Client: The target is phosphoribosyl-ATP pyrophosphatase from Methyloceanibacter: MSKNALDRLAATIRERRTEAADKSYTRQLLDDPIKSAKKVGEEGVEVAIAATAQDRNALLQESADLLYHFLVLLESRNIALDEVCEVLEQRMGTSGLARDKGPAG

My starting antibody Fv, numbered sequentially along each chain, is: VH: QVQLVQSGAEVKKPGSSVKVSCKASGGTLNVYFVSWVRQAPGQGLEYLGEVVALVDFTNYNKKFKGRVTITADKSTSTAYMELSSLRSEDTAVYYCARRQPKASPGSSSLEYWGQGTMVTVSS VL: DVVMTQSPLSLPVTLGQPASISCRSSQSLVDYIGDNLLNWFQQRPGQSPRRLIYKGSNRASGVPDRFSGSGSGTDFTLKISRVEAEDVGVYYCMQSLDRPLTFGQGTKLEIK

The predicted pose of the binder on its target:
């Protein structure tokens, strides 16, 4: 369900690539991967402040902002959300076997 | 009420550096964006950059790249702006201003301003 | 960088009369949520800037209700319904959507 919302948001962001650049915040970020990357860093700072100095609602709002900008960054670099999820799934699948591969493995 | 207190006026020679401090009269600056803005005599306002001490985040206006360094000391809750290689056109009042995080009421704005620090660059 | 353009740059007004200041940005200031990230500041002679309006139309705490902000996207207006003597100063708009934060040139309000 939460992944479904992220998938829908990713699709919406992709569709916004055809919007007029002077009217679309998303399109401007999509056209400028460096600016998009800076926004992700800035939103990360907002999340850290919300988590340490603000309330639960502030943390929810800033977390949503971070996820939005993160998905825009991925799209600006032609990376699908599922590619990131595949990396995470591979890491989850190998964690229980670290002893069998040895401590360095 | 929050007041931002800045260090005193400075007279500097061309080629030298100046470091201006900014501290809240009550509370902490560590969890806020502290922005630096200057105003040359008879001129408008110009953003230099900002710092968030909590996470050592900085952002600079590229116009001043290489000459401005913005820092913070978490233990004293004090923000600093240092401008190097001073020129006569750097003569200005330098302000610090606190910005609320985006999710807070009044966010995205410079809500409290320091009293300003006059920096005069003359030979 | 987002360019902010104010007009007029000089605004003489008669006490008790309305005043209006325009601010235009080189790009839309609407974020993905729909908020207009445009701010207004007042700088009285010899003083630091003071926040008047944030997010296009929200009055800051302690700001008299004769000040109002309106507009969206790229075109914004600050209005003073009845100018008082203490309103003398320079008014600046500022966008806070993108870094660097950028200001308009300022509008000097004077009493005739």
């Amino acid at each position: 369900m939460s992944k479904n919302a992220l998938d829908r948001l990713a699709a919406t962001i992709r569709e916004r690539r055809t919007e007029a650049a002077d009217k679309s915040y998303t399109r401007q970020l999509l056209d400028d991967p460096i600016k998009s990357a800076k926004k992700v860093g800035e939103e990360g700072v907002e999340v850290a402040i919300a988590a340490t100095a603000q309330d639960r609602n502030a943390l929810l709002q800033e977390s949503a902002d971070l996820l939005y900008h993160f998905l825009v960054l991925l799209e600006s670099r032609n990376i699908a959300l599922d590619e990131v999820c595949e990396v995470l799934e591979q890491r989850m699948g190998t964690s229980g076997l670290a002893r069998d591969k040895g401590p360095a493995g | 009420q929050v007041q931002l207190v800045q260090s005193g006026a400075e007279v500097k020679k061309p080629g030298s550096s100046v470091k201006v401090s900014c501290k809240a009269s009550g509370g902490t600056l560590n969890v806020y964006f502290v922005s630096w803005v200057r105003q040359a005599p008879g001129q408008g306002l110009e953003y230099l950059g900002e710092v968030v001490a909590l996470v050592d985040f900085t952002n600079y206006n590229k116009k001043f790249k290489g000459r401005v360094t913005i820092t913070a000391d978490k233990s004293t809750s004090t923000a600093y702006m240092e401008l190097s290689s001073l020129r006569s056109e750097d003569t200005a009042v330098y302000y610090c201003a606190r910005r609320q995080p985006k999710a807070s009421p009044g966010s995205s704005s410079l809500e409290y301003w320091g009293q300003g620090t006059m920096v005069t660059v003359s030979s | 960088d987002v360019v902010m353009t104010q007009s007029p740059l000089s605004l003489p007004v008669t006490l008790g009369q309305p005043a209006s200041i325009s601010c235009r940005s080189s790009q839309s200031l609407v974020d993905y949520i729909g908020d207009n990230l445009l701010n207004w500041f007042q700088q009285r002679p010899g003083q630091s800037p003071r926040r008047l309006i944030y997010k296009g139309s929200n009055r800051a705490s302690g700001v008299p209700d004769r000040f109002s902000g309106s507009g969206s996207g790229t075109d914004f207006t600050l209005k003073i319904s009845r100018v008082e003597a203490e309103d003398v100063g320079v008014y600046y708009c500022m966008q806070s959507l993108d870094r660097p934060l950028t200001f308009g040139q300022g509008t000097k309000l004077e009493i005739k």

Consultant: All structures and binding effects here are computed predictions, not measurements.

Client: Would it bind better or worse after light S28Y, L97T and R99N?

Consultant: Neither; predicted binding is similar, so the start remains the incumbent. Light Y28 settles against target D22, K23 and S24, but light T97 loses packing on target Y25, and light N99 loses the salt bridge to target E42. Gains and losses may cancel.

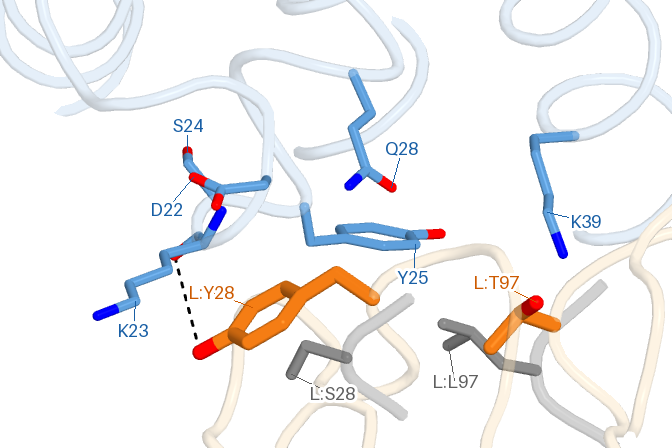
Light S28Y and L97T near target D22 and Y25, with old side chains gray, new ones orange and target residues blue. Dashes in these pictures mark polar contacts in a single prediction; the text goes by what most predictions agree on, which may be fewer bonds.

Client: Are heavy V31N, F33Y and F57Y harmful or helpful?

Consultant: Helpful, the predictions say; this becomes the incumbent. Heavy Y33 keeps the ring against target V45, E46 and I49 and adds a hydrogen bond to E46. The other two keep their contacts. That bond plausibly helps, though no change is isolated.

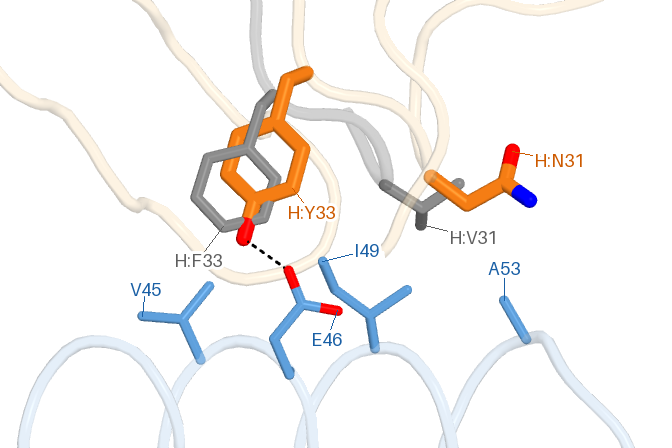
Heavy F33Y and V31N beside target V45, E46, I49 and A53.

Client: Which direction does binding move with heavy N31D and Y33D plus light D31S and Y32P?

Consultant: Sharply downward, by prediction. No reliable pose emerges, so I can only infer why: both interface tyrosines disappear, and heavy D33 would bring negative charge toward target E46.

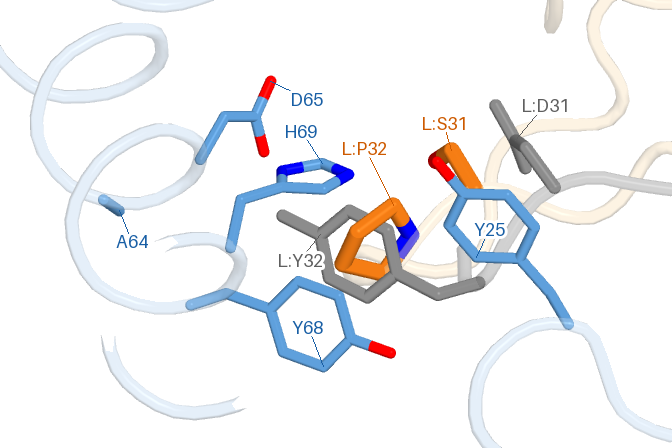
Light Y32P and D31S with target Y25, D65, Y68 and H69.

Client: Is binding better or worse after heavy N31W with light I33R, L97Q and R99K?

Consultant: Neither; it is expected to be similar, so the incumbent stays. Heavy W31 reaches target I49 and Q54, and light R33 pairs with target E62 and D65. Perhaps offsetting this, light Q97 loses packing on target Y25, and light Y32 its hydrogen bond to target D65.

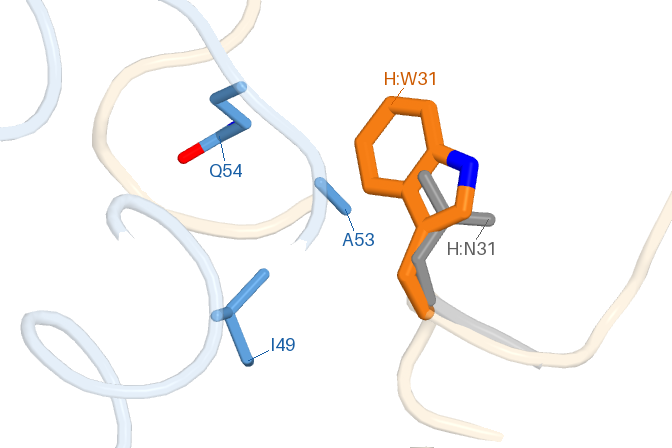
Heavy N31W near target I49, A53 and Q54.

Client: Do heavy V34A and S104N with light Y32W harm or help?

Consultant: They help predicted binding, and all are carried forward. Light W32 retains target Y25, Y68 and the D65 hydrogen bond, but not H69. Heavy N104 loses the bond to target Q54, and heavy 34 has no lasting contact either way. These contacts don't explain the gain.

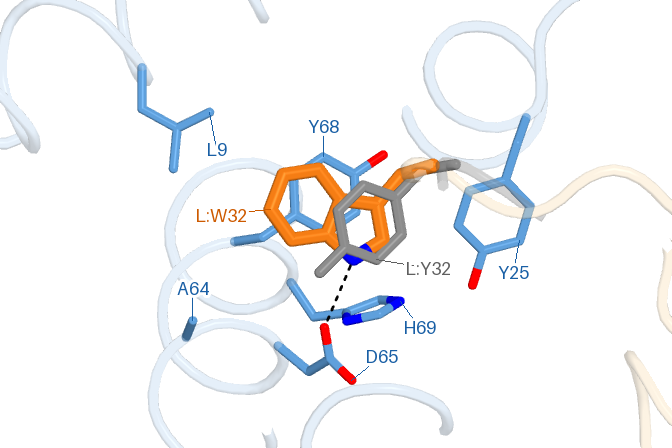
Light Y32W among target Y25, D65, Y68 and H69.

Client: Which way does binding go with heavy Y33R, L54I and V55I?

Consultant: Downward, as modelled. Heavy R33 forms a salt bridge with target E46 but gives up the ring's packing on target V45 and I49. Both isoleucines preserve existing contacts, suggesting that charge pairing cannot replace the ring.

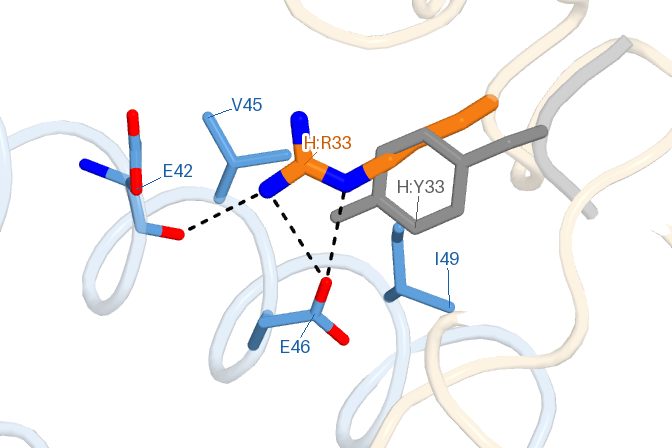
Heavy Y33R beside target V45, E46 and I49.

Client: Would it bind better or worse with heavy Y57A, A103N and N104F plus light L97T?

Consultant: Worse, the predictions suggest. Heavy N103 adds hydrogen bonds to target E62 and D65, but heavy F104 only grazes the target and light T97 leaves target Y25. Heavy A57 still meets target V45, presumably with less surface.

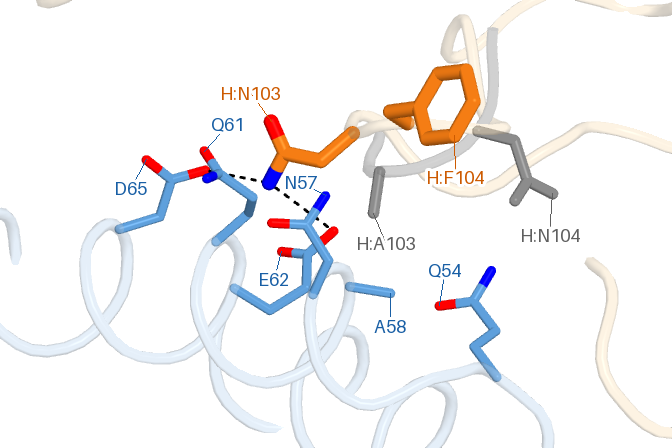
Heavy A103N and N104F near target A58, E62 and D65.

Client: Is heavy V55W with light L97W and R99H harmful or helpful?

Consultant: Very harmful to computed binding. Neither tryptophan finds a new partner. Light H99 loses the salt bridge to target E42, light 97 and 98 lose their bonds to target K39, and heavy Y33 slips off target V45 and I49. Added bulk may disturb the fit.

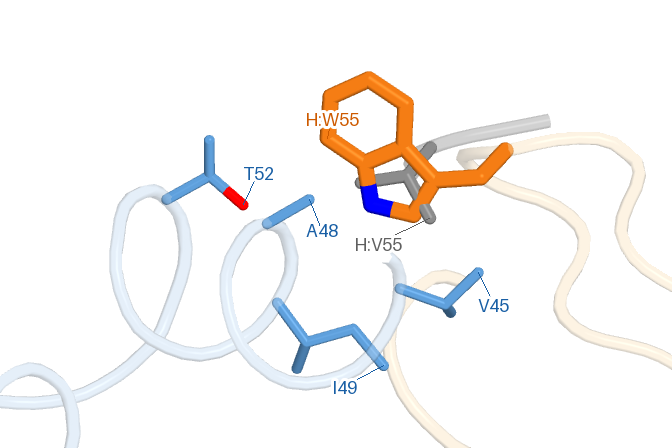
Heavy V55W beside target V45, A48, I49 and T52.

Client: Where does binding move with heavy V52S and L110I plus light L37W and N58Y?

Consultant: Upward in the predictions, making this candidate the incumbent. Heavy S52 draws back from target I49, while heavy L54 and V55 now pack there, and heavy K102 gains a salt bridge to target E62. The smaller residue may let its neighbours settle, though the other three changes, without lasting target contacts, could act indirectly.

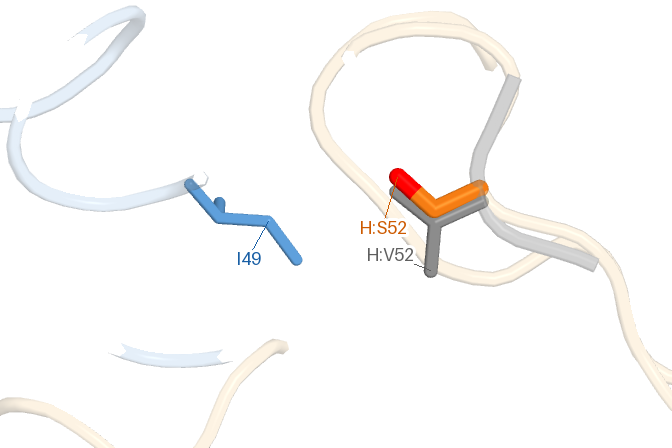
Heavy V52S next to target I49.

Client: Better or worse after heavy S52I with light S28K and D31E?

Consultant: Worse, by prediction. Heavy I52 packs against target I49 as heavy L54 leaves it. Light E31 pairs with target K39 but lies near target E43 and D65, where repulsion is plausible. Heavy K102 also loses its bridge to target E62.

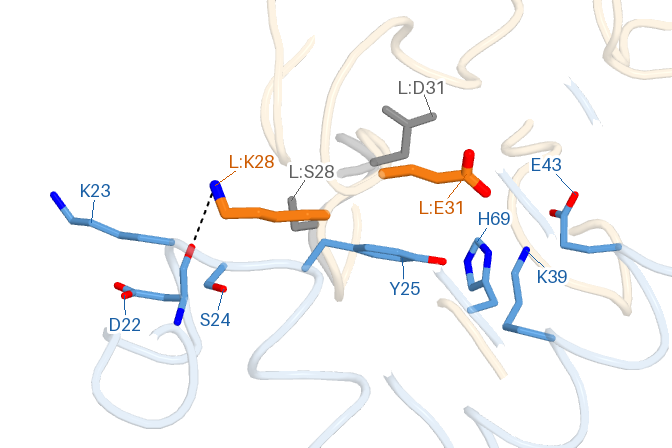
Light D31E and S28K near target D22, Y25, K39 and E43.

Client: Are heavy Y33E and L54S with light D31M harmful or helpful?

Consultant: Harmful, as computed. Heavy E33 replaces ring packing with a negative charge beside target E46, and heavy S54 hardly reaches target I49 and T52. Light M31 nestles against target Y25, D65, Y68 and H69, apparently without compensating.

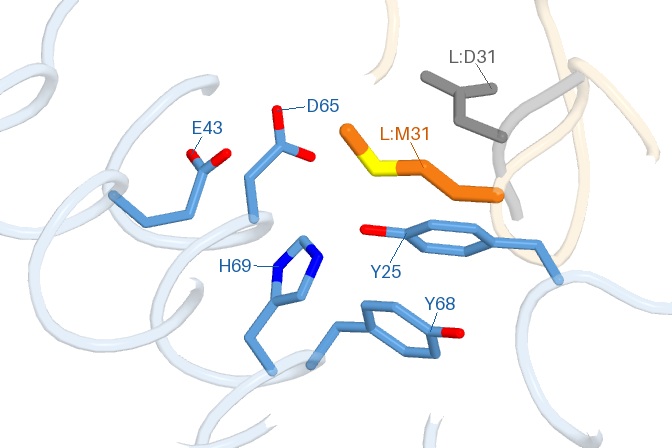
Light D31M among target Y25, D65, Y68 and H69.

Client: Which direction does binding take with heavy R99L plus light Y58N and D98E?

Consultant: Downward, in the model. Light E98 keeps the salt bridge to target K35 but loses K39, and light R99 loses its bridge to target E42, so the acid's length may matter. The other changed positions lack stable target contacts, though light Y58N undoes part of an accepted candidate.

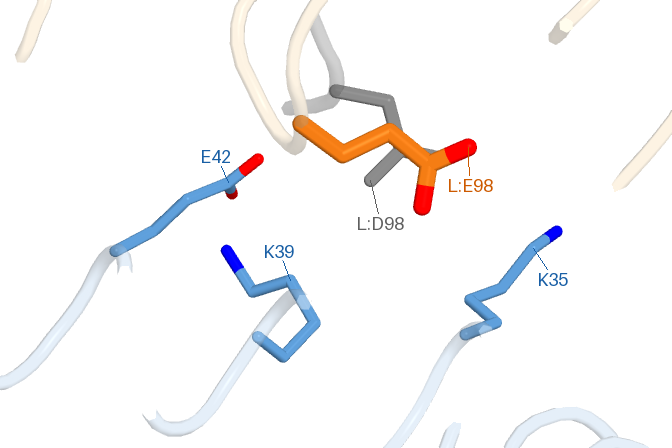
Light D98E beside target K35, K39 and E42.

Client: Would binding be better or worse after heavy V55Y with light S28G and D98P?

Consultant: It is predicted to be far worse. Heavy Y55 adds hydrogen bonds to target A48 and T52, but heavy L54 loses its packing. Light G28 stays peripheral. Light P98 forfeits the salt bridges to target K35 and K39, probably a substantial cost.

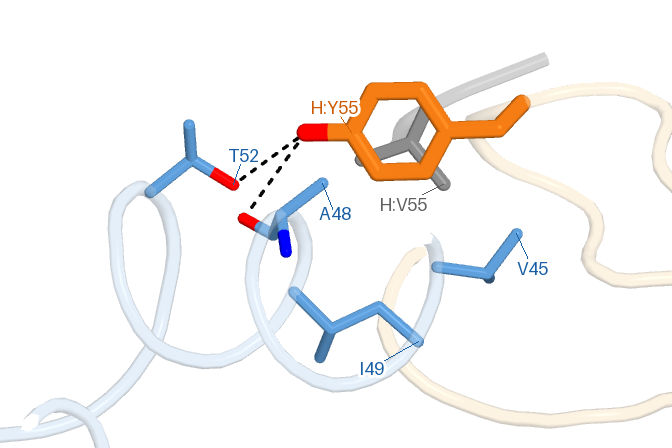
Heavy V55Y near target A48, I49 and T52.

Client: Do heavy Y57F and N104L with light W32M hurt or help?

Consultant: They hurt modelled binding. Heavy F57 keeps target V45, and heavy L104 gains target Q54. Light M32 packs broadly but loses the hydrogen bond to target D65, suggesting that this site prefers a ring with a donor.

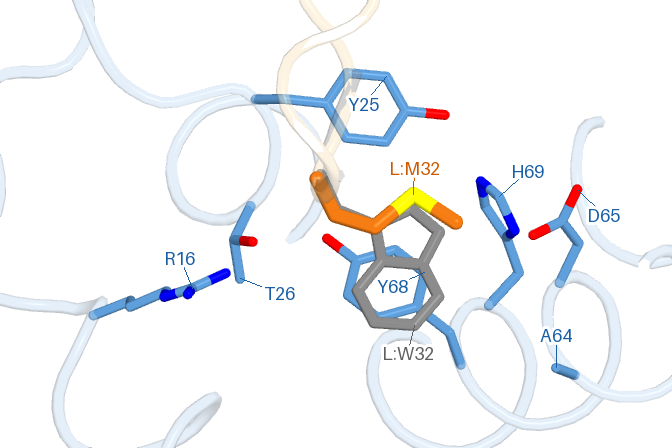
Light W32M among target Y25, D65, Y68 and H69.

Client: Which way does binding move with heavy N31S and L54K plus light S28F and W32M?

Consultant: Downward, by computation. Light M32 now holds only target Y68, heavy K54 exchanges target I49 for A53, and heavy S31 loosens from target A53. New packing by light F28 along target K23 to Y25 seems insufficient.

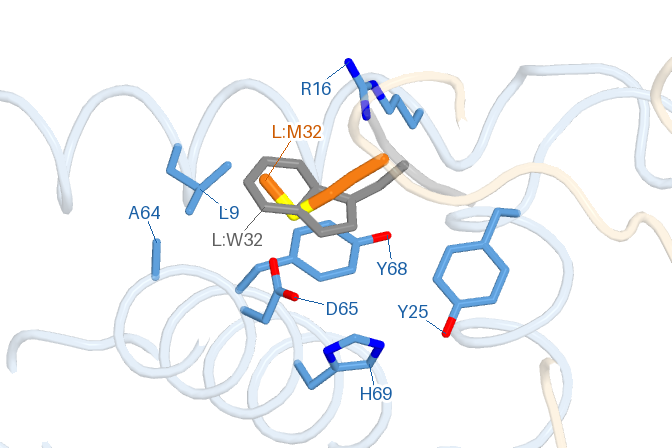
Light W32M near target Y25, D65 and Y68.

Client: Better or worse with heavy A103S and N104S plus light W32Y?

Consultant: Neither; expected binding is similar, and the incumbent stays. Light Y32, like tryptophan, lies against target Y25 and Y68 and bonds to target D65. Heavy S103 adds a hydrogen bond to target E62 without evident benefit, and heavy 104 remains marginal.

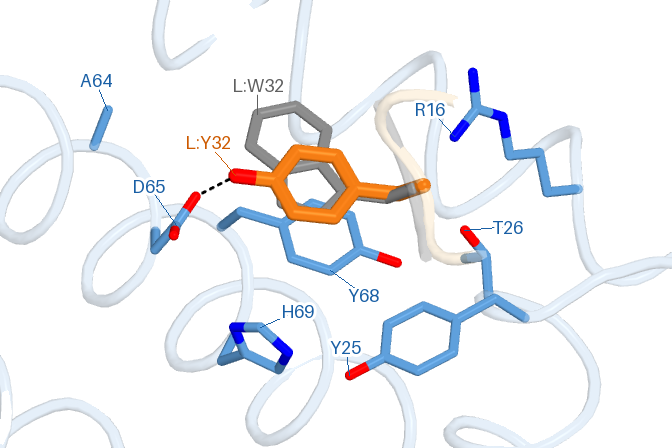
Light W32Y beside target Y25, D65 and Y68.

Client: Are heavy S52Q and P101A with light R99S harmful or helpful?

Consultant: Harmful, the predictions indicate. Light S99 loses the target E42 salt bridge and the backbone bond to target K38. Heavy A101 keeps target I49, and heavy Q52 moves onto it while heavy L54 and V55 leave, possibly crowded out.

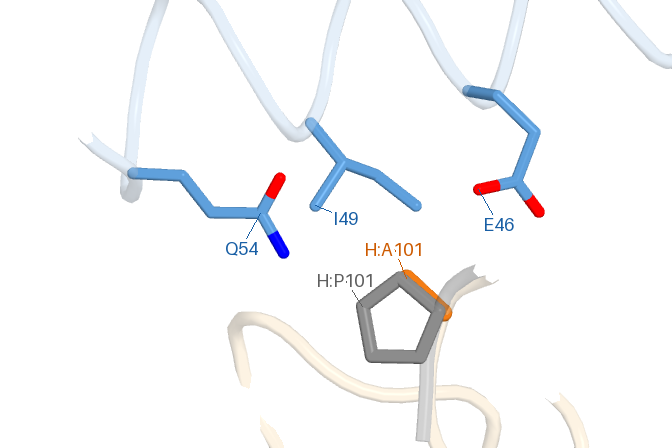
Heavy P101A near target E46, I49 and Q54.

Client: Where does binding go with heavy Y33M, V55S and Y57N plus light W32Y?

Consultant: Steeply downward, as predicted. Heavy M33 and S55 merely brush target V45, giving up the bond to target E46 and packing on target A48 and I49. Heavy N57 and light Y32 keep their contacts, so the first two changes are likelier causes.

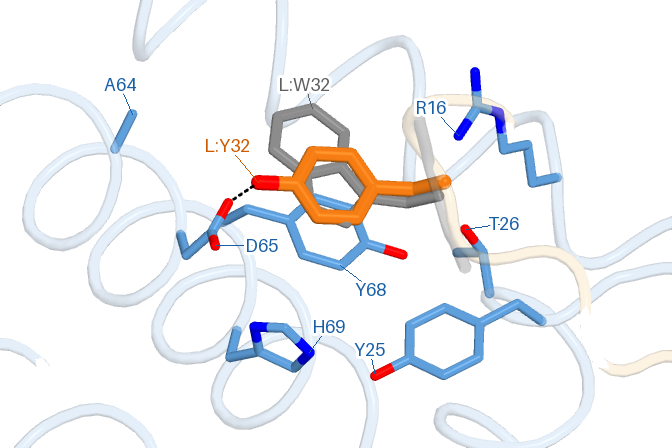
Light W32Y with target Y25, D65, Y68 and H69.

Client: Which design comes out best overall?

Consultant: The ninth candidate, predicted to bind far better than the start, with a confidently modelled interface. It carries heavy V31N, F33Y, V34A, V52S, F57Y, S104N and L110I, and light Y32W, L37W and N58Y.

Its sequence is: VH: QVQLVQSGAEVKKPGSSVKVSCKASGGTLNNYYASWVRQAPGQGLEYLGEVSALVDYTNYNKKFKGRVTITADKSTSTAYMELSSLRSEDTAVYYCARRQPKANPGSSSIEYWGQGTMVTVSS VL: DVVMTQSPLSLPVTLGQPASISCRSSQSLVDWIGDNWLNWFQQRPGQSPRRLIYKGSYRASGVPDRFSGSGSGTDFTLKISRVEAEDVGVYYCMQSLDRPLTFGQGTKLEIK

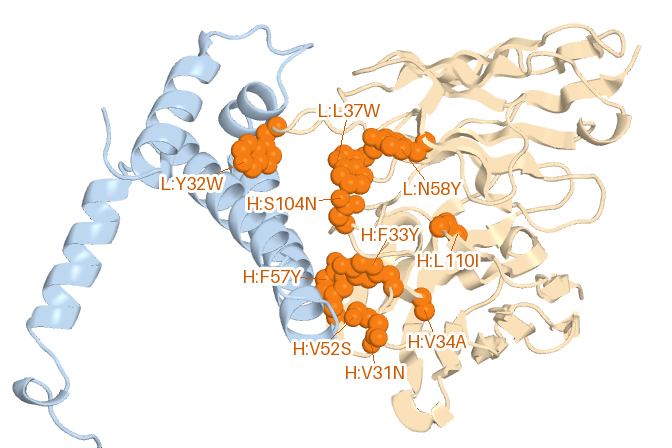
The final complex, with the target pale blue, the binder pale orange and side chains that differ from the start as orange spheres.

Client: What does this target want from a binder?

Consultant: The predictions favor covering the hydrophobic helix face at target V45, A48 and I49. That means tyrosine at heavy 33, also bonding to target E46, supported by medium-sized aliphatic residues at heavy 54 and 55, heavy Y57 and P101, and probably a small residue at heavy 52. At light 32 they favor tryptophan or tyrosine, meeting target Y25 and Y68 while donating a hydrogen bond to target D65.

They also favor matched charges: heavy K102 against target E43, E62 and D65, light D98 against target K35 and K39, and a positive light 99 against target E42, although one candidate loses that bridge and stays level.

Because the changes come in groups, each preference is an inference. Still, the predictions argue against removing the rings at heavy 33 and light 32, placing acids near target E43, E46 or D65, putting large aromatics at heavy 55, or trading the light D98 salt bridges for extra contacts elsewhere.